# Fitting a minibinder to the helical face of Cmr5

How does a small protein cover exposed aromatic rings when they lie among charged side chains? Nonpolar surfaces gain from being buried, but a charge taken out of water needs a partner in return. That was the problem posed by this site on Cmr5, a CRISPR type III-B/RAMP module-associated protein from a Thermoprotei archaeon.

The target sequence, possibly one domain of the protein, was: MMERVEEIALELVEEVCKVCKGSREGEDVLKAFRARARNMATQLYFSGTALVVSICAARSSVEAVEKGLKARAISELAHICNQRELTGEKAAYAIYGAAILYALRALGTISSQSFADAVRELMDNRLADIVAWQFATWLKRFSEAYIHEG

The starting binder, 70 residues long, was: MNYDEANMSFAEKKAYYIEQLEYLLEHGSTKRGFPISTPEEIAKAEEFLDYLKAAPDSEDVDTAKFIDDF

Computed backbone of the complex, before any changes:
């Protein structure tokens, strides 16, 4: 289980880099995603997963974040970079929130099929908060290693 | 208090995290139930709190430092 958390985080960063580097708009998303991965790991630790994914949805869209519950592969989340209506920071919030939900689903921690049900499942869910924070920690580390600000 | 970085000043961000760290060190867990127990975890939380308290109100504190392990 623990090995798989960091493997999902690495694959996510690799796919986001691969897909987003194809354009100037995508590179802007990458830099914003790095900032989200750095800042939101600590917020998740103190505020919990339900709040973090809700902030991500509010600053992007419920539909985009909900892709984490439905995607069959991490590459589907990375393609948020290519969506016209979600650019820059909005796309970064969407990818981050979707990544958290994807990881929790892939690890069997949550099973909800909709954003609203996932938020309800995450409320007062300490196991999900622990797994999400472990994932967020690795996501932050890999984002810093693979994505540069300059 | 619920933190929303977009709606808070740098000073408010700093104050929020100071409050969260003081709670954590006093109770041995966050309000969400995240425990700390090892000397390494406690030392890390204390170092982060010291950083926050030393930072001026004009600084956008780097909260990623909490999970950095140097």
């Amino acid at each position: 289980m623990m090995e798989r958390v960091e493997e999902i985080a690495l694959e996510l960063v690799e796919e986001v880099c691969k897909v987003c580097k194809g354009s100037r708009e995508g590179e802007d998303v990458l830099k914003a995603f790095r900032a989200r991965a750095r800042n939101m790991a600590t917020q998740l630790y103190f505020s919990g997963t339900a709040l973090v994914v809700s902030i991500c949805a509010a600053r992007s869209s419920v539909e985009a974040v909900e892709k984490g519950l439905k995607a069959r592969a991490i590459s589907e989340l990375a393609h948020i970079c290519n969506q016209r209506e979600l650019t820059g920071e909005k796309a970064a919030y969407a990818i981050y929130g979707a990544a958290i939900l994807y990881a929790l689903r892939a690890l069997g921690t949550i099973s909800s099929q909709s954003f609203a049900d996932a938020v309800r499942e995450l409320m007062d869910n300490r196991l999900a908060d622990i797994v999400a924070w472990q994932f967020a920690t690795w996501l932050k580390r890999f984002s810093e290693a693979y994505i540069h600000e300059g | 208090m619920n933190y929303d970085e977009a709606n808070m000043s740098f000073a408010e961000k700093k104050a929020y995290y100071i409050e969260q760290l003081e709670y954590l060190l006093e109770h041995g867990s966050t309000k969400r139930g995240f425990p700390i127990s090892t000397p390494e975890e406690i030392a890390k939380a204390e170092e982060f709190l010291d950083y926050l308290k030393a930072a001026p109100d004009s600084e956008d504190v780097d909260t990623a430092k909490f999970i950095d392990d140097f």

Every structure here was computed, and every gain, loss or tie was an estimate rather than a measurement.

The mostly helical site presented Tyr45, Phe46 and Trp133, along with charged residues including Arg38, Arg59, Asp129, Lys140 and Arg141. The binder met it with helix 1, helix 3, a central loop and both ends of its chain.

## The helices and the aromatic patch

Given T63F, the first mutant was expected to fall far short of the starting design in binding the target. The binder's Thr63, in helix 3, had rested against the target's Thr42 and made a backbone hydrogen bond to it. With phenylalanine there, the complex could not be modelled reliably. I would infer that the large ring was a poor fit for so close an approach.

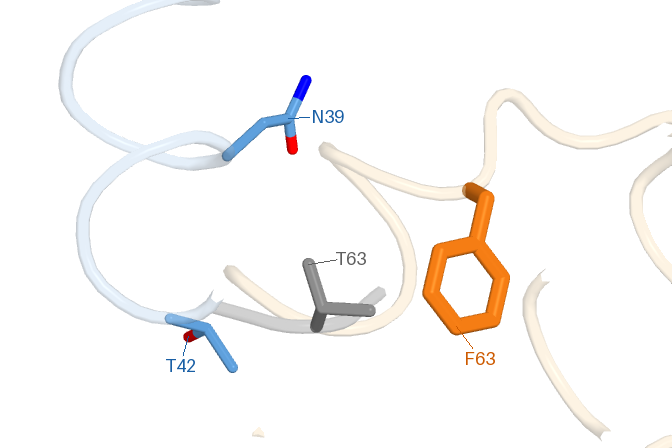
T63F near the target's Asn39 and Thr42, with the mutant laid onto the earlier pose; in close-ups the old side chain is gray, the new one orange and the target's residues blue. Throughout, dashed lines are the polar contacts of just the one model drawn; some don't hold up in repeat predictions, and the text doesn't count them.

The E5K and F66Y form of the binder was predicted to grip less tightly than the start, still the best design so far. Glu5, in the binder's N-terminal loop, had only grazed the target's Asn39, and lysine found no lasting partner. Phe66 in helix 3 had lain against the target's Thr42, Tyr45 and Phe46, whereas tyrosine held none of them.

The binder's Ile67 and Phe70 picked up contacts, but its Asp62 lost a salt bridge to the target's Arg38. A hydroxyl may be costly to bury here, although the two substitutions were not separated.

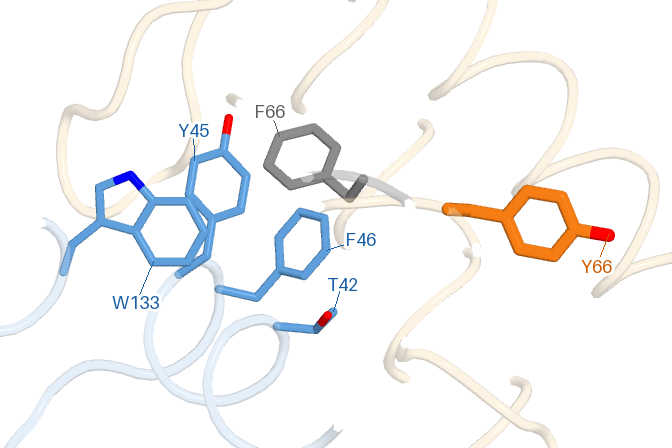
F66Y with the target's Thr42, Tyr45, Phe46 and Trp133.

Evaluating Q20I with G33E suggested poorer binding. The binder's Gln20, in helix 1, had leaned on the target's Phe46, while Gly33 in the central loop had brushed the target's Arg126. The mutant's placement was too uncertain to read contacts from. Glycine allows backbone angles that glutamate disfavors, which may have mattered, but so may the branched isoleucine.

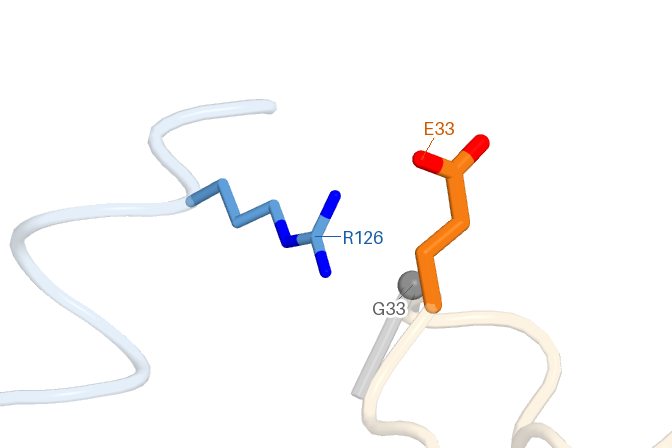
G33E beside the target's Arg126.

## The central loop and the chain ends

With F34M, the mutant was expected to surpass the best design so far, and it took over that role. Methionine in the central loop touched the same target residues as phenylalanine had: Tyr45, Asp129, Ile130 and Trp133.

The difference lay nearby. The binder's Arg32 gained a hydrogen bond to the backbone of the target's Ser47, and the backbone of its Pro35 gained one to the target's Tyr45. My reading is that a flexible side chain filled the hydrophobic space while letting the loop settle more comfortably.

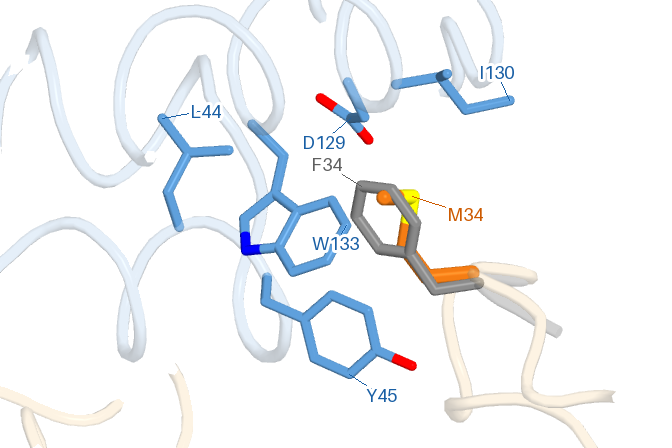
F34M among the target's Leu44, Tyr45, Asp129, Ile130 and Trp133.

The Y17T and F70L form was predicted to hold the target less tightly than the Met34 design. The binder's Tyr17 had reached from helix 1 to the target's Thr42 and Phe46, and the shorter threonine lost both. At the binder's C-terminus, replacing Phe70 with leucine shifted contact from the target's Trp133 to Tyr45.

Despite new contacts from the binder's Glu5 and Ile67, its Leu24 left Phe46, its Phe66 left Thr42, and the Arg32 hydrogen bond disappeared. Thinner coverage of the aromatic patch was a plausible cause.

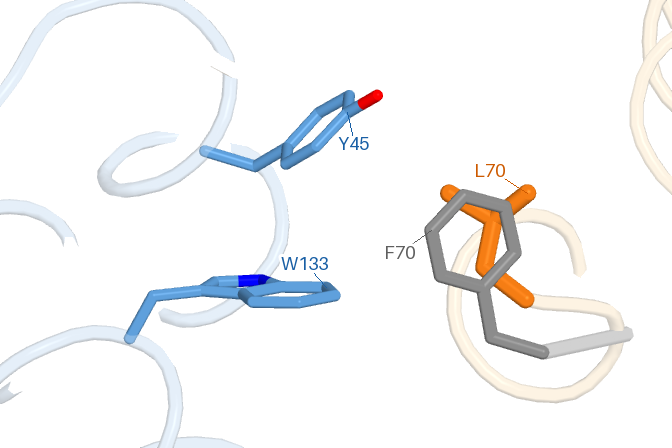
F70L with the target's Tyr45 and Trp133.

Modelling E5D suggested essentially unchanged binding, so it was not kept. The binder's Glu5 had no persistent partner, and aspartate formed a salt bridge to the target's Arg59. Why no benefit? An exposed ion pair competes with water, and perhaps this one merely repaid that cost.

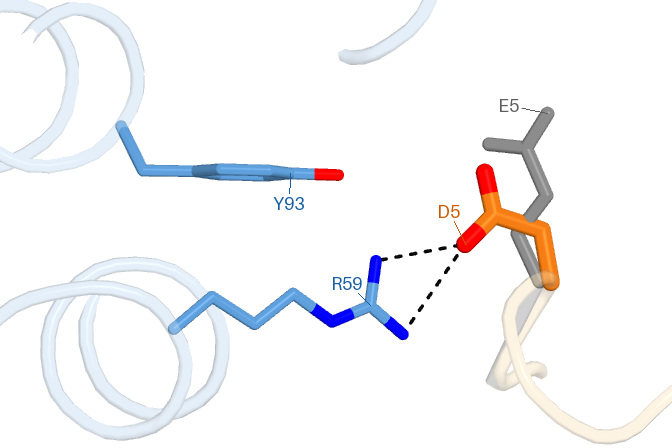
E5D near the target's Arg59 and Tyr93.

Given A6D and F70Q, the mutant was expected to outdo the best design so far, and both substitutions were carried forward. The binder's Ala6, in the N-terminal loop, had scarcely reached the target's Arg59; aspartate made a salt bridge to it. Meanwhile, glutamine at position 70 gave up the phenylalanine's contact with the target's Trp133.

The ion pair may have helped, and so may a polar chain end. Neither was tested alone, but the terminal ring was evidently dispensable in this combination.

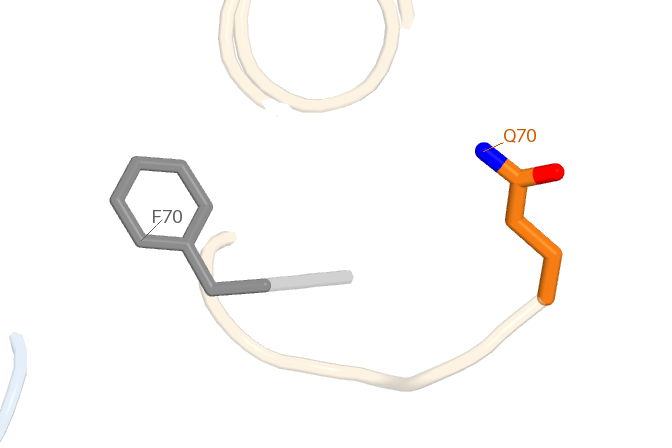
F70Q, with the old binder laid onto the new pose and no target residue close enough to be drawn.

The D69E form was predicted to grip about as tightly as this new best design, which stayed in place. Asp69, in the binder's C-terminal tail, had formed a salt bridge with the target's Arg141, while the longer glutamate made only glancing contact. That bridge apparently contributed little.

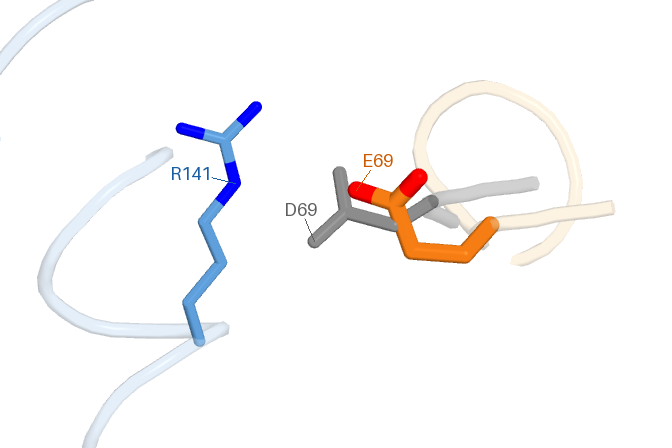
D69E beside the target's Arg141.

## Around Thr42, Tyr45 and Phe46

Evaluating R32G with T63F suggested much poorer binding. In the central loop, the binder's Arg32 had lain along the target's Ser47 and Gly48, hydrogen bonded to the Ser47 backbone and paired with Asp129. Glycine left only faint contact with the target's Phe46 and Asp129. Phe63 kept the backbone hydrogen bond to the target's Thr42 but lost the threonine's snug fit.

The binder's Leu24, Pro35 and Phe66 also lost contacts, while its Asp4 and Asp6 found polar partners and Asp6 neared the target's like-charged Glu89. Since T63F had been so damaging alone, we could not tell how much removing the arginine cost.

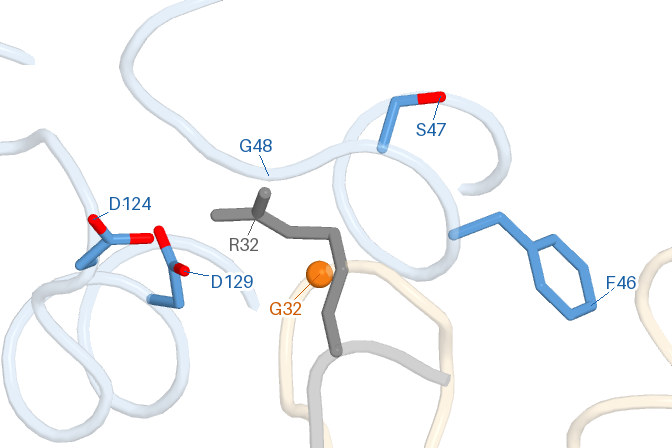
R32G with the target's Phe46, Ser47, Gly48, Asp124 and Asp129.

With E5Q, the mutant was expected to roughly equal the best design so far, and it was set aside. The binder's Glu5 had just skimmed the target's Gln43, and glutamine made no consistent contact. Neither shortening this loop side chain nor neutralizing it had mattered much.

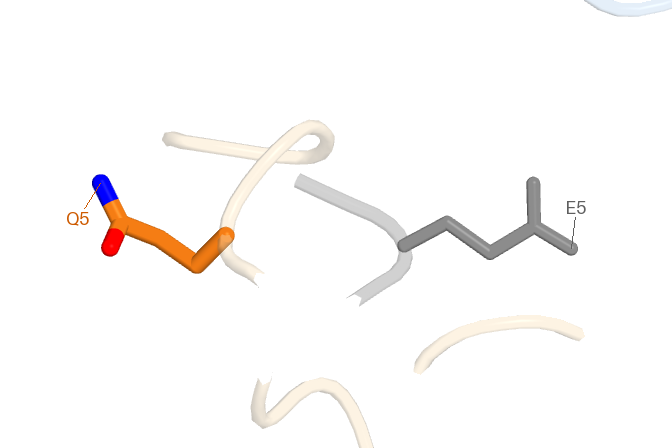
E5Q, with the old binder laid onto the new pose and no target residue near enough to be drawn.

The M34F form was predicted to grip less tightly. The restored ring again met the target's Tyr45, Asp129, Ile130 and Trp133, but the binder's Pro35 lost its backbone hydrogen bond to Tyr45. Methionine had now been favored in both directions, with that bond following it each time, which supported the idea that it let the loop seat better.

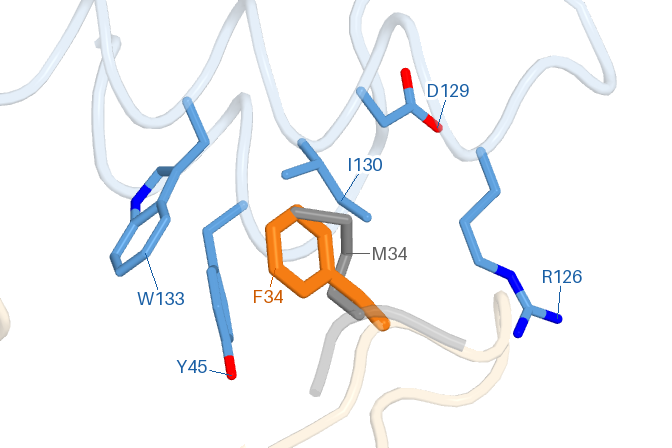
M34F among the target's Tyr45, Arg126, Asp129, Ile130 and Trp133.

Modelling T30Y with F66L suggested far poorer binding. The binder's Thr30, in the central loop, and Phe66, in helix 3, had both pressed against the target's Tyr45 and Phe46, with Phe66 also reaching Thr42. No dependable arrangement emerged for the mutant. Enlarging one side chain and shrinking the other may have spoiled their shared fit, though either could have been responsible.

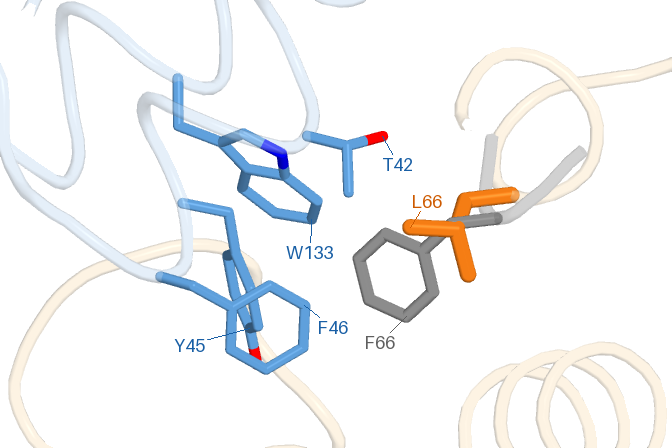
F66L with the target's Thr42, Tyr45, Phe46 and Trp133, the mutant laid onto the earlier pose.

## The Arg38 edge, the charged rim and helix 3

Given Q20M and D62S, the mutant was expected to fall well short of the best design so far. Methionine in helix 1 preserved Gln20's contact with the target's Phe46. Serine, just before helix 3, replaced Asp62's salt bridge to the target's Arg38 with marginal contact to Arg38 and Asn39. The lost charge pair was the visible suspect, but both mutants altered at position 20 had fared worse, so methionine could not be cleared.

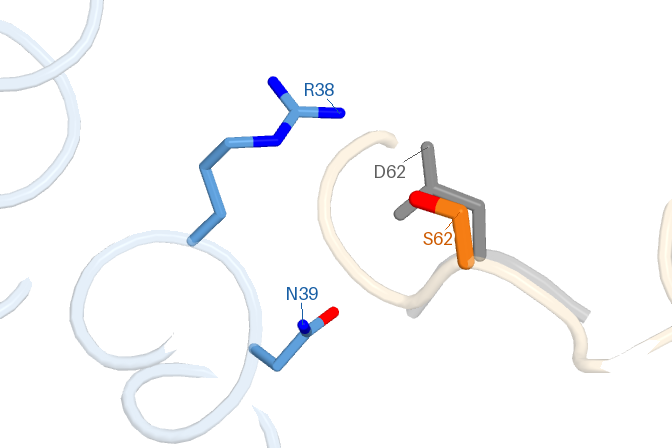
D62S beside the target's Arg38 and Asn39.

The L24A and A64V form was predicted to hold less tightly. The binder's Leu24, in helix 1, had covered the target's Tyr45 and Phe46, which alanine no longer reached. In helix 3, valine touched the target's Arg38 as Ala64 had.

The binder's Asp6 gained contact with the target's Arg59, but the Asp62 salt bridge and the Arg32 hydrogen bond were lost. Uncovered rings and a disturbed Arg38 could both have contributed.

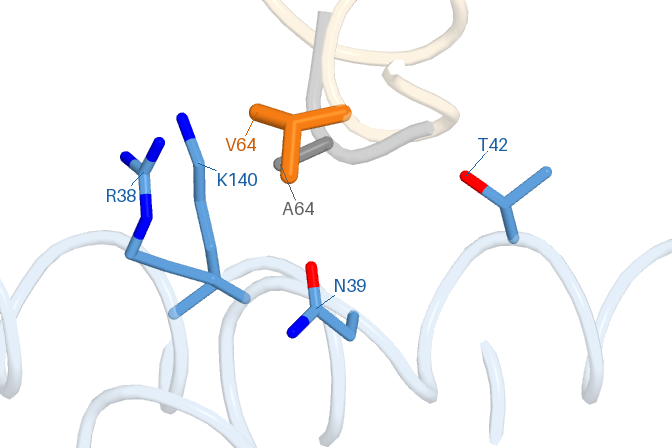
A64V with the target's Arg38, Asn39, Thr42 and Lys140.

Evaluating D6E suggested about the same binding, and aspartate stayed. Glutamate in the N-terminal loop retained the salt bridge to the target's Arg59 and lay against that side chain, while the binder's Asp4 also paired with it. However, the longer acid approached the target's Glu89, and repulsion may have offset the gains.

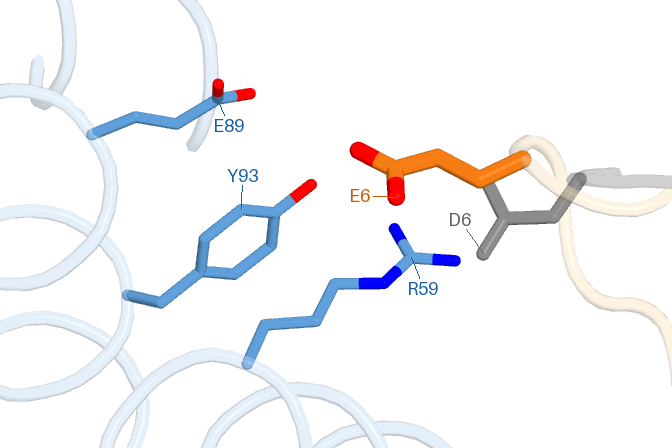
D6E near the target's Arg59, Glu89 and Tyr93.

With P35R and D68E, the mutant was expected to match the best design so far, which was retained. In the central loop, arginine gave up Pro35's backbone hydrogen bond to the target's Tyr45 and its contact with Ile130, only grazing Tyr45. In the binder's tail, glutamate traded Asp68's salt bridge with the target's Lys140 for a slight touch on Arg141. The binder's Leu24 also slipped off Tyr45.

These losses did not explain a tie, and they warned against crediting methionine's advantage to the Pro35 bond alone.

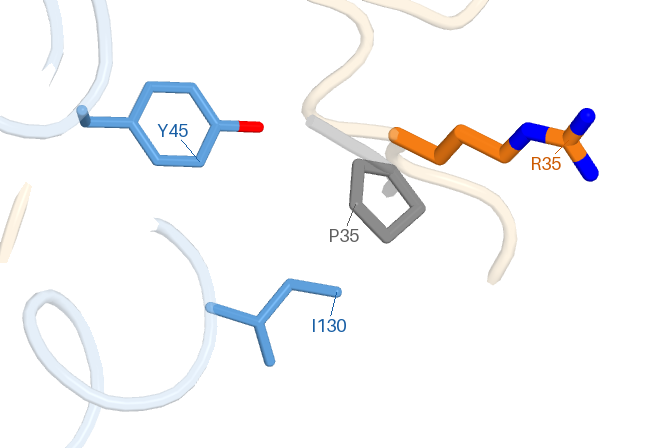
P35R with the target's Tyr45 and Ile130.

The T63I and I67A form was predicted to grip more tightly, and both helix 3 substitutions were kept. The binder's Ile63 preserved threonine's contact and backbone hydrogen bond with the target's Thr42 and extended to Asn39. Its Ile67 had touched the target's Ala41, Thr137 and Lys140, whereas alanine sat against Trp133 and Lys140. The binder's Tyr3 also gained a hydrogen bond to the target's Gln43.

Isoleucine is branched like threonine and adds nonpolar surface without a rigid ring. Together with the smaller alanine, it may have let the helix seat better, though their shares were unresolved.

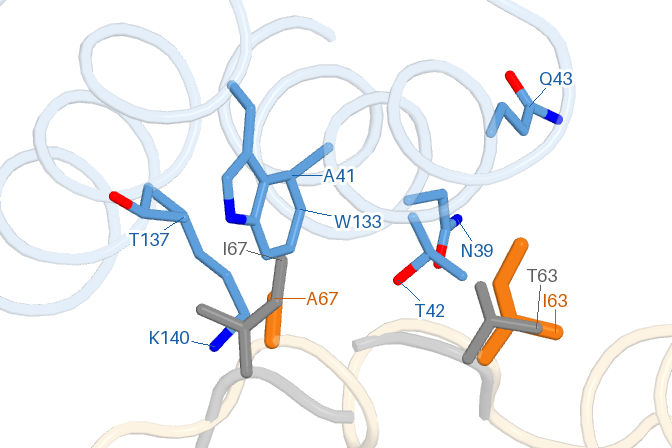
T63I and I67A with the target's Asn39, Ala41, Thr42, Gln43, Trp133, Thr137 and Lys140.

## What this target wants from a binder

That mutant was the best overall, carrying A6D, F34M, T63I, I67A and F70Q. Its interface was modelled with confidence, and its predicted binding was far better than that of the start.

The final sequence was: MNYDEDNMSFAEKKAYYIEQLEYLLEHGSTKRGMPISTPEEIAKAEEFLDYLKAAPDSEDVDIAKFADDQ

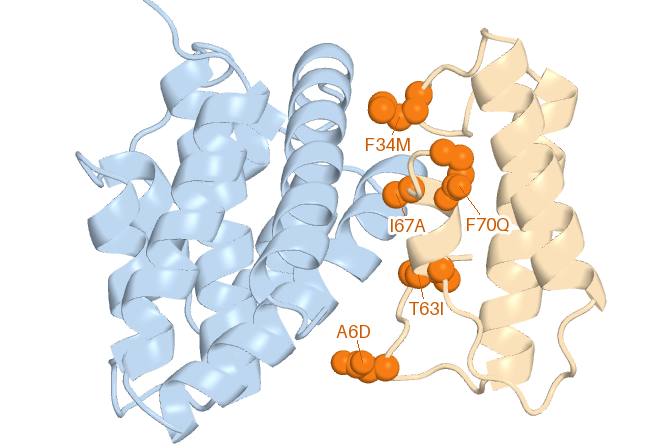
The whole final complex, with the target pale blue, the binder pale orange and the side chains that differ from the start as orange spheres.

The predictions favored keeping the target's Tyr45 and Phe46 covered by the binder's Tyr17, Gln20, Leu21, Leu24, Thr30 and Phe66, although the evidence came from paired substitutions and Leu21 was never varied. The clearest preference was for flexible methionine over phenylalanine at binder position 34. In helix 3, they favored a branched aliphatic residue at 63 together with a small one at 67.

Around that core, the favored designs paired the binder's Asp62 with the target's Arg38, Arg32 with Asp129, and an acid at position 6 with Arg59. Binder positions 5, 68 and 69 tolerated conservative changes, and position 70 could be polar.

The predictions argued against phenylalanine at binder position 63 and, more tentatively, against replacing Phe66, shortening Tyr17 or Leu24, or removing the charge at 62. They favored a close fit over the aromatic patch and Thr42, and gave little reason to add a salt bridge at the rim for its own sake.